Mutational analysis of a nanobody against a DUF3168 domain-containing protein

The target is a DUF3168 domain-containing protein from Bacillales.

Target sequence: MIDMLSVIYEKLKTNEVIKAQCGSRIFYYELPETAATDKPFMLIIPMDVPVPVNYGGNTNHSEEYLYQIDVQSHDRKVVKIVQNEIRKELENINLYQQTNGFDEYFNGTKRYVDARRYIGIPFRYQLDTQ

Starting nanobody, numbered sequentially along the chain: QVQLQESGGGLVQPGGSLRLSCAASGFISDFYMMNWVRQAPGEGREWVSSINHDSTRIYYADSVKGRFTIARDNVKNTLYLLMDSLKSDDTAVYYCARSPPYVRRRLGLFDSWGQGTQVTVSS

Folding the sequences together gives this model.
């Protein structure tokens, strides 16, 4: 069984810029109650079950995935820098940024939130390596 | 910015029901979590329930599971808390607040707090 969350996590965790900013603060689904929030952190959220796609009439069960990846920090530049690296890493596995995202300052907490959605067919990339 | 205003509180007997509303002014993104939080007299704030934009992720505190229902109407930009089987322990000021995507229970990350609406459960 392929665990796409683990695939994404491992790819993002090893990026030097992401590691420098977020460290080990990369979480699935929701922010844990015990997670430190004084430094930048990232959430990886599956938005739905994978959707079958049958381009060309094939029944090979190619699946389209949709993830939201949120970055939060007290520093506006950090959320942008980290999200730019996320976009680059995910493009390498055929997950592409959607046009609508979320970029807002939470004034009550003095926190910048940059949340983007990434969509694609990551298993098609594996076929291209042959 | 989003501004939130709660309503629908009141005095109710144990076993009774209430529906709280939280009207939002301003833009509600499909990225926000919306939350109900309560504060009993002399106590800290307690997270009650959270819901995402399309209502596919709904969460409740153990103390209210099976009795309270969170819902939202995205056309009216309104959040609801349907409270059934009310107990004296449910007496509190109820607040709504937004949070960053998929942040629940971490009240220090919530903002745009409403002013609250009082719920009193008394025989």
């Amino acid at each position: 069984m392929i665990d796409m969350l683990s695939v994404i996590y491992e790819k993002l965790k090893t990026n030097e810029v992401i590691k420098a900013q977020c460290g080990s603060r990369i979480f699935y689904y929701e922010l844990p109650e015990t997670a430190a929030t004084d430094k930048p952190f990232m959430l990886i959220i599956p938005m739905d079950v994978p959707v079958p796609v049958n381009y060309g009439g094939n029944t090979n069960h190619s699946e389209e995935y949709l993830y939201q990846i949120d970055v939060q920090s007290h520093d506006r530049k950090v959320v942008k820098i980290v999200q730019n690296e996320i976009r680059k890493e995910l493009e390498n596995i055929n997950l592409y940024q959607q046009t609508n995202g979320f970029d807002e300052y939470f004034n009550g907490t003095k926190r910048y939130v940059d949340a983007r959605r990434y969509i694609g067919i990551p298993f098609r990339y594996q076929l291209d390596t042959q | 910015q989003v501004q939130l205003q709660e309503s629908g509180g009141g005095l109710v007997q144990p076993g009774g029901s209430l529906r709280l509303s939280c009207a939002a002014s301003g833009f509600i993104s499909d990225f926000y979590m919306m939350n109900w939080v309560r504060q009993a007299p002399g106590e800290g704030r307690e997270w009650v329930s959270s819901i995402n934009h399309d209502s596919t992720r709904i969460y409740y505190a153990d103390s209210v599971k099976g009795r309270f229902t969170i819902a939202r109407d995205n056309v009216k930009n309104t959040l609801y808390l349907l409270m059934d089987s009310l107990k004296s322990d449910d007496t509190a000021v109820y607040y709504c607040a937004r949070s960053p995507p998929y942040v629940r229970r971490r009240l220090g990350l919530f903002d745009s707090w409403g002013q609250g609406t009082q719920v009193t459960v008394s025989s």

All structures and binding outcomes are computed predictions, not measurements.

1. The first variant combines D30L and F31Y in the binder's CDR1. Asp30 has no stable partner, while Phe31 lies against target Gln68, Gly101, Phe102, Ala115 and Arg117. In terms of predicted binding, the pair makes the binder far inferior to the starting design, which remains the baseline. The variant cannot be placed reliably on the target. Burying the tyrosine hydroxyl or removing the acid may be costly, but the two effects are not separated.

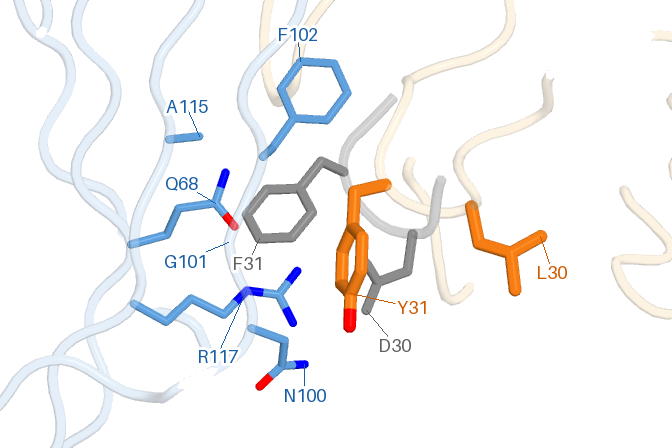
F31Y and D30L overlaid on the baseline pose, with old side chains gray, new ones orange and target residues, including Gln68, Phe102 and Arg117, blue. Each close-up shows one of several predicted models, with close polar atoms joined by dashes; some don't hold up in repeat predictions, and the text doesn't count them.

2. The mutation considered here is F31W, which enlarges the ring lying between target Gln68, Phe102 and Arg117: predicted binding roughly holds, and the baseline stays. Tryptophan keeps the old contacts and reaches target Arg116. Elsewhere, binder Arg105 gains a salt bridge to target Glu30, while the losses include the bridge from binder Arg98 to target Glu104. The site seems to accept a larger aromatic group, with gains and losses offsetting each other.

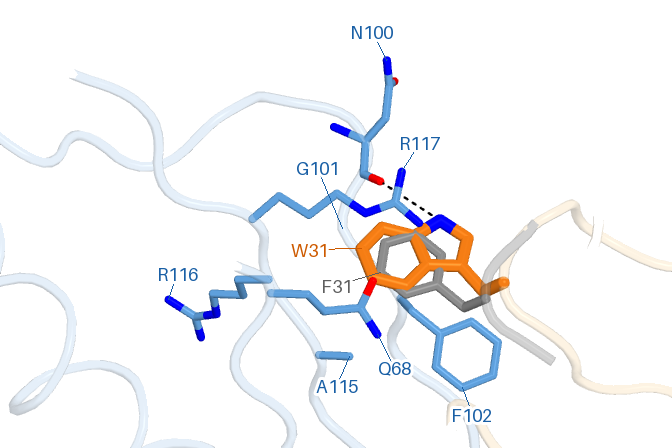
F31W beside target Gln68, Phe102, Arg116 and Arg117.

3. R98Q and Y102H alter the binder's CDR3. Arg98 pairs with target Glu104 and rests on Phe106, while Tyr102 contacts target Glu30 and Ile45 and shares a backbone hydrogen bond with Leu31. In this model, the mutations appear to leave the binder much worse at binding, and both are dropped. No dependable complex emerges. Losing the charge opposite Glu104 is a plausible cause, although histidine may contribute.

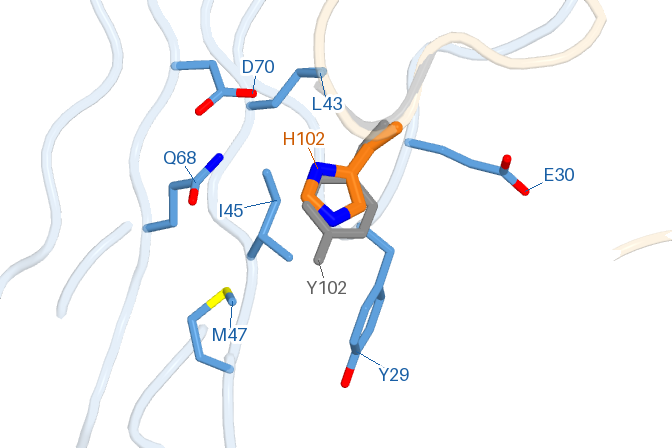
Y102H near target Tyr29, Glu30 and Ile45.

4. Y102I alone replaces the binder tyrosine that meets target Glu30, Leu31 and Ile45. If it goes ahead, the baseline is expected to remain the better binder, so it is not adopted. The variant's position on the target is uncertain. A side chain branched close to the backbone may hinder the loop shape needed for the hydrogen bond to Leu31.

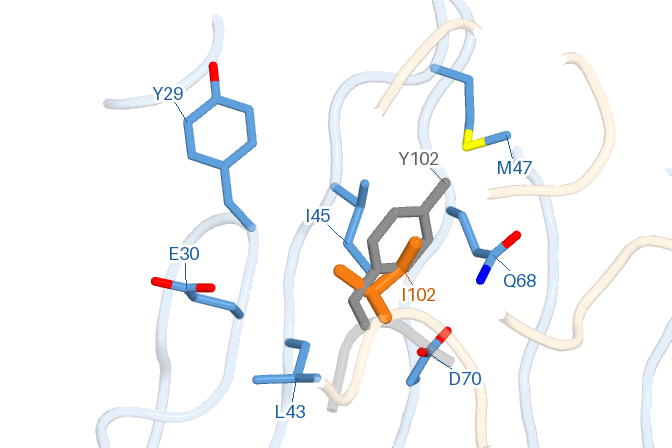
Y102I with target Glu30, Leu43 and Ile45.

5. R106D and D111M change the later part of CDR3. Binder Arg106 hydrogen-bonds to the backbone of target Pro32, Glu33 and Ala35, and binder Asp111 touches target Phe106. Carrying both mutations, the binder is predicted to attach less firmly, and the baseline stands. The modelled arrangement is too uncertain to assign contacts. Aspartate cannot donate arginine's hydrogen bonds and may be repelled by Glu33, though the methionine could also matter.

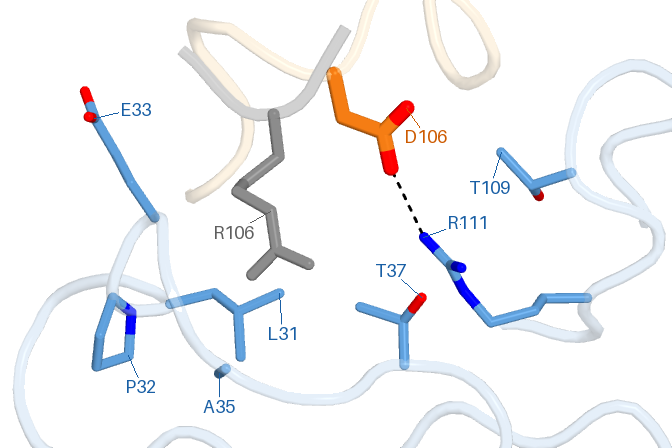
R106D beside target Pro32, Glu33 and Ala35.

6. Y32N and Y102G remove two aromatic rings from the binder. Tyr32 in CDR1 contacts target Phe102 and Phe106 and hydrogen-bonds to Glu104, while Tyr102 meets target Glu30, Leu31 and Ile45. In terms of modelled binding, the pair makes the binder superior to the baseline, and both are carried forward. Asn32 still touches target Phe102, and Gly102 keeps the backbone bond to target Leu31. Smaller residues may relieve crowding, but the contacts do not explain the gain, and neither mutation can be credited alone.

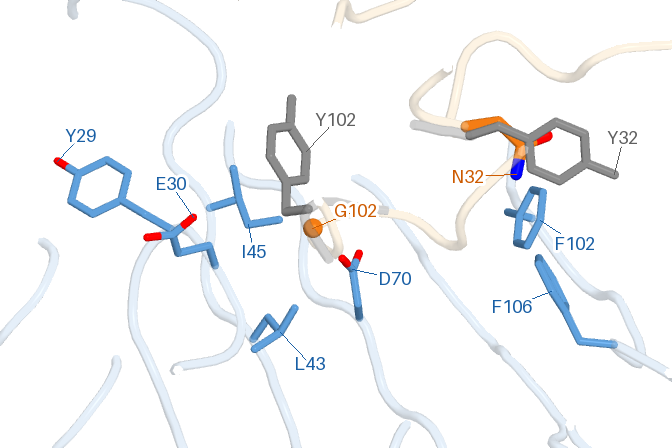
Y102G and Y32N with target Glu30, Ile45, Phe102 and Phe106.

7. P101K and G102L affect neighbours in CDR3, where Pro101 rests against target Phe102 and Val113 and Gly102 bonds to the backbone of target Leu31. The computed consequence is that binding worsens greatly, and neither is kept. No trustworthy placement is found. A charge beside hydrophobic residues, or added bulk at a flexible glycine, could disturb the fit of the loop.

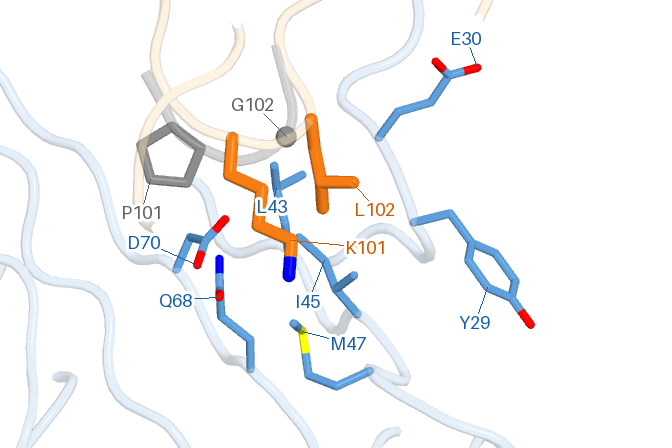
P101K and G102L overlaid on the baseline pose near target Ile45, Met47 and Asp70.

8. F31L puts a smaller aliphatic group in place of the binder ring that spans target Gln68, Gly101, Phe102, Ala115 and Arg117. In this model, it appears to leave the binder worse at binding, so Phe31 stays. Leucine reaches only target Gly101 and Phe102, and a salt bridge present in this baseline, from binder Asp30 to target Arg117, disappears. Hydrophobicity alone seems insufficient to cover this broad patch.

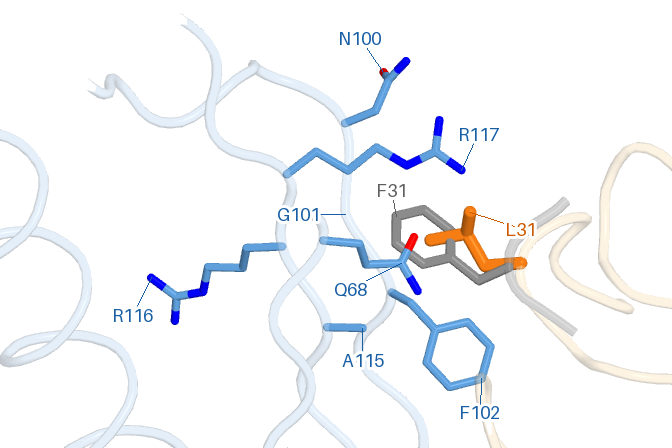
F31L among target Gly101, Phe102, Ala115 and Arg117.

9. G108D adds an acidic side chain to a CDR3 glycine that only grazes target Thr109. If it is introduced, the baseline is predicted to be outperformed, and this variant becomes the new baseline. Asp108 makes only marginal contact with target Thr37 and Thr109, which does not account for the improvement. An effect on loop shape or longer-range electrostatics is possible.

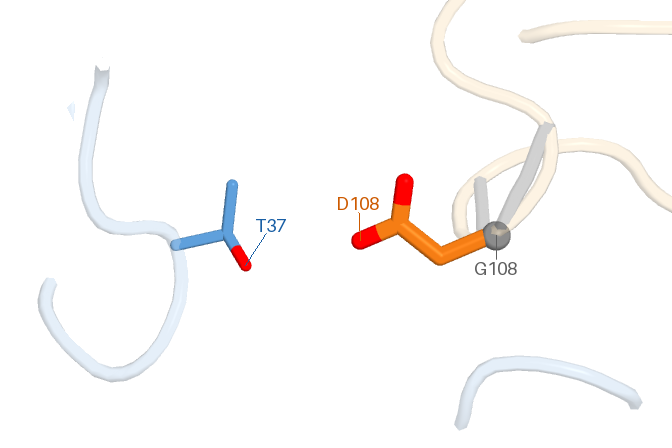
G108D near target Thr37.

10. P100H replaces a CDR3 proline lying against target Gln72 and Phe106. Carrying it, the binder is expected to attach about as firmly as before, and the baseline is retained. His100 contacts target Val113 instead. The exchange of partners may be roughly even, suggesting that the rigid proline ring is not essential here.

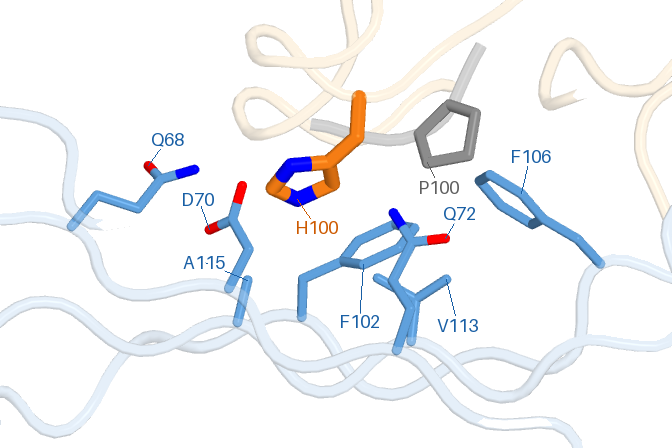
P100H with target Gln72, Phe106 and Val113.

11. G102L is now paired with L109S in CDR3. Binder Gly102 supplies the backbone bond to target Leu31, and binder Leu109 leans on target Thr37 and Arg111. In terms of predicted binding, the combination is inferior to the baseline and is set aside. Leu102 reaches target Ile45 but loses the backbone bond, while Ser109 trades packing for a hydrogen bond to target Arg111. The new interactions presumably fail to repay one or both losses.

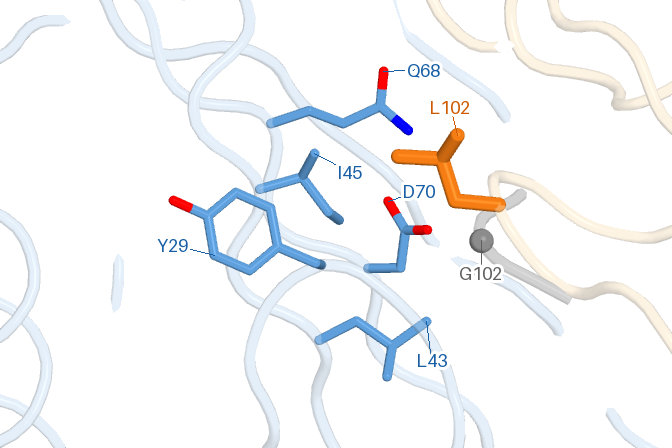
G102L beside target Tyr29, Leu43 and Ile45.

12. R57L and L109V involve CDR2 Arg57, which hydrogen-bonds to the backbone of target Pro46, and CDR3 Leu109, which contacts target Thr37 and Arg111. Their modelled consequence is that binding worsens, leaving the baseline unchanged. Leu57 has no lasting contact, Val109 reaches only target Thr37, and binder Arg105 loses its salt bridge to target Glu33. Either shortened side chain could be responsible.

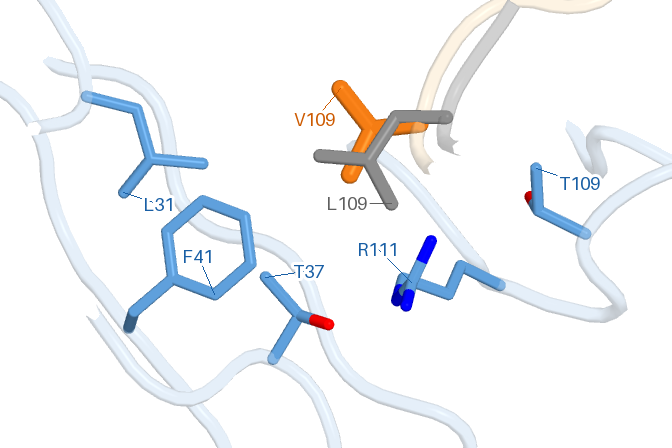
L109V near target Thr37, Phe41 and Arg111.

13. F31L returns, now alongside Asp108, with binder Phe31 still covering the target patch around Gln68, Phe102 and Arg117. In this model, it appears to leave the binder worse at binding and is again discarded. Contact shrinks to target Gly101 and Phe102, and binder Asp30 loses its bridge to target Arg117. New hydrogen bonds, from binder His53 to target Arg117 and binder Asp111 to the backbone of target Asn107, apparently do not compensate.

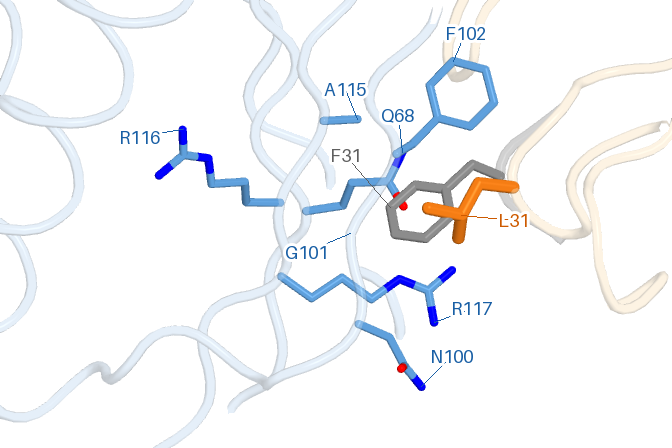
F31L with target Gln68, Gly101, Phe102 and Arg117.

14. P101L replaces the CDR3 proline that, in this baseline, touches target Asp70, Phe102, Val113 and Ala115. If it goes ahead, the baseline is predicted to be outperformed by a wide margin, so the mutation is adopted. Leu101 settles against target Ile45 and Met47. Binder Phe31 also gains a hydrogen bond through its backbone to target Gln68, and binder Val103 and Arg104 pack against target Leu31 and Glu30, respectively. Leucine probably reaches a hydrophobic surface that proline cannot, and the freer backbone may help its neighbours settle. Lysine, tried here only with G102L, would bring a charge to that surface.

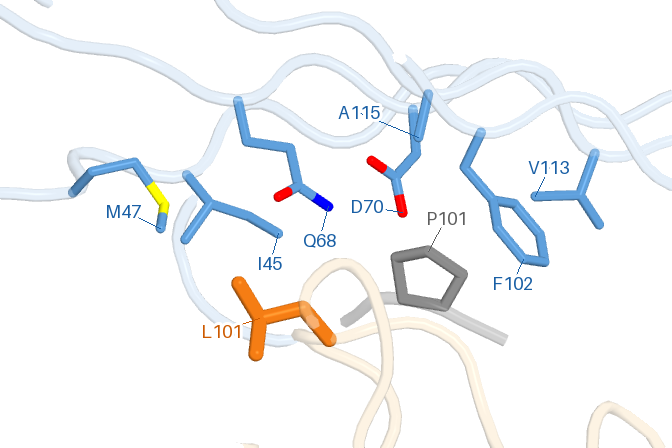
P101L among target Ile45, Met47, Asp70 and Phe102.

15. R57Y replaces the CDR2 arginine that now hydrogen-bonds to the backbone of target Pro46 and Met47. Carrying it, the binder is predicted to attach with about equal firmness, and Arg57 is kept. Tyr57 preserves the bond to Met47, which suggests that reach and hydrogen bonding matter more here than charge.

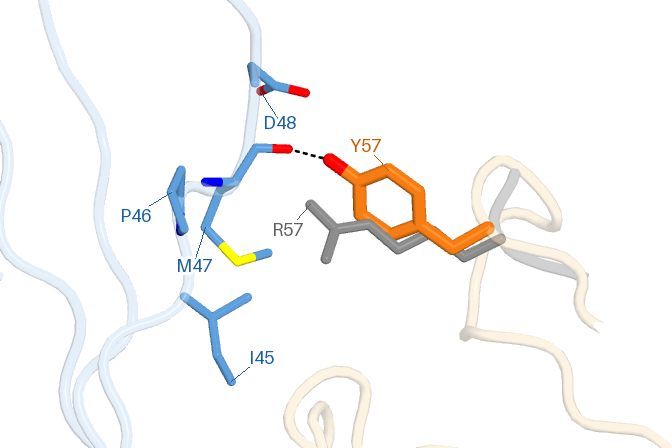
R57Y beside target Pro46, Met47 and Asp48.

The best design is variant 14, which carries Y32N, P101L, Y102G and G108D. It is predicted to bind far better than the starting nanobody, and its interface is modelled with confidence.

Final sequence: QVQLQESGGGLVQPGGSLRLSCAASGFISDFNMMNWVRQAPGEGREWVSSINHDSTRIYYADSVKGRFTIARDNVKNTLYLLMDSLKSDDTAVYYCARSPLGVRRRLDLFDSWGQGTQVTVSS

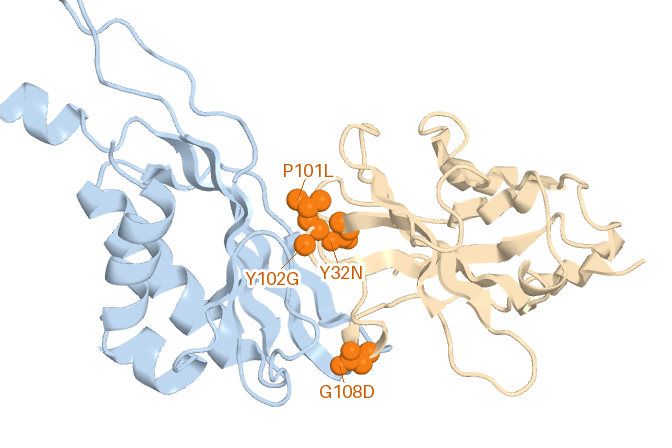
The final complex, with the target pale blue, the binder pale orange and side chains that differ from the start as orange spheres.

For this target, the predictions favor a broad, nonpolar aromatic residue at binder position 31, either phenylalanine or tryptophan, over the patch around target Phe102 and Arg117, with binder Asp30 pairing with that arginine. In CDR3 they favor leucine at 101, against target Ile45 and Met47, followed by a glycine that preserves the backbone bond to target Leu31. That glycine is supported only in combination with binder Asn32. Aspartate at 108 is also favored, for reasons the contacts leave open.

Around this core, the preferred models keep binder Arg104, Arg105 and Arg106 along the acidic target loop containing Glu30 and Glu33, and binder Arg98 opposite target Glu104. They also retain leucine at binder position 109 and a long hydrogen-bond donor at 57, while position 100 tolerates histidine. The predictions argue most directly against leucine at 31 and isoleucine at 102. On the weaker evidence of paired mutations, they also discourage tyrosine at 31, lysine at 101, leucine or histidine at 102, shorter side chains at 57 and 109, and removal of the arginines at 98 and 106.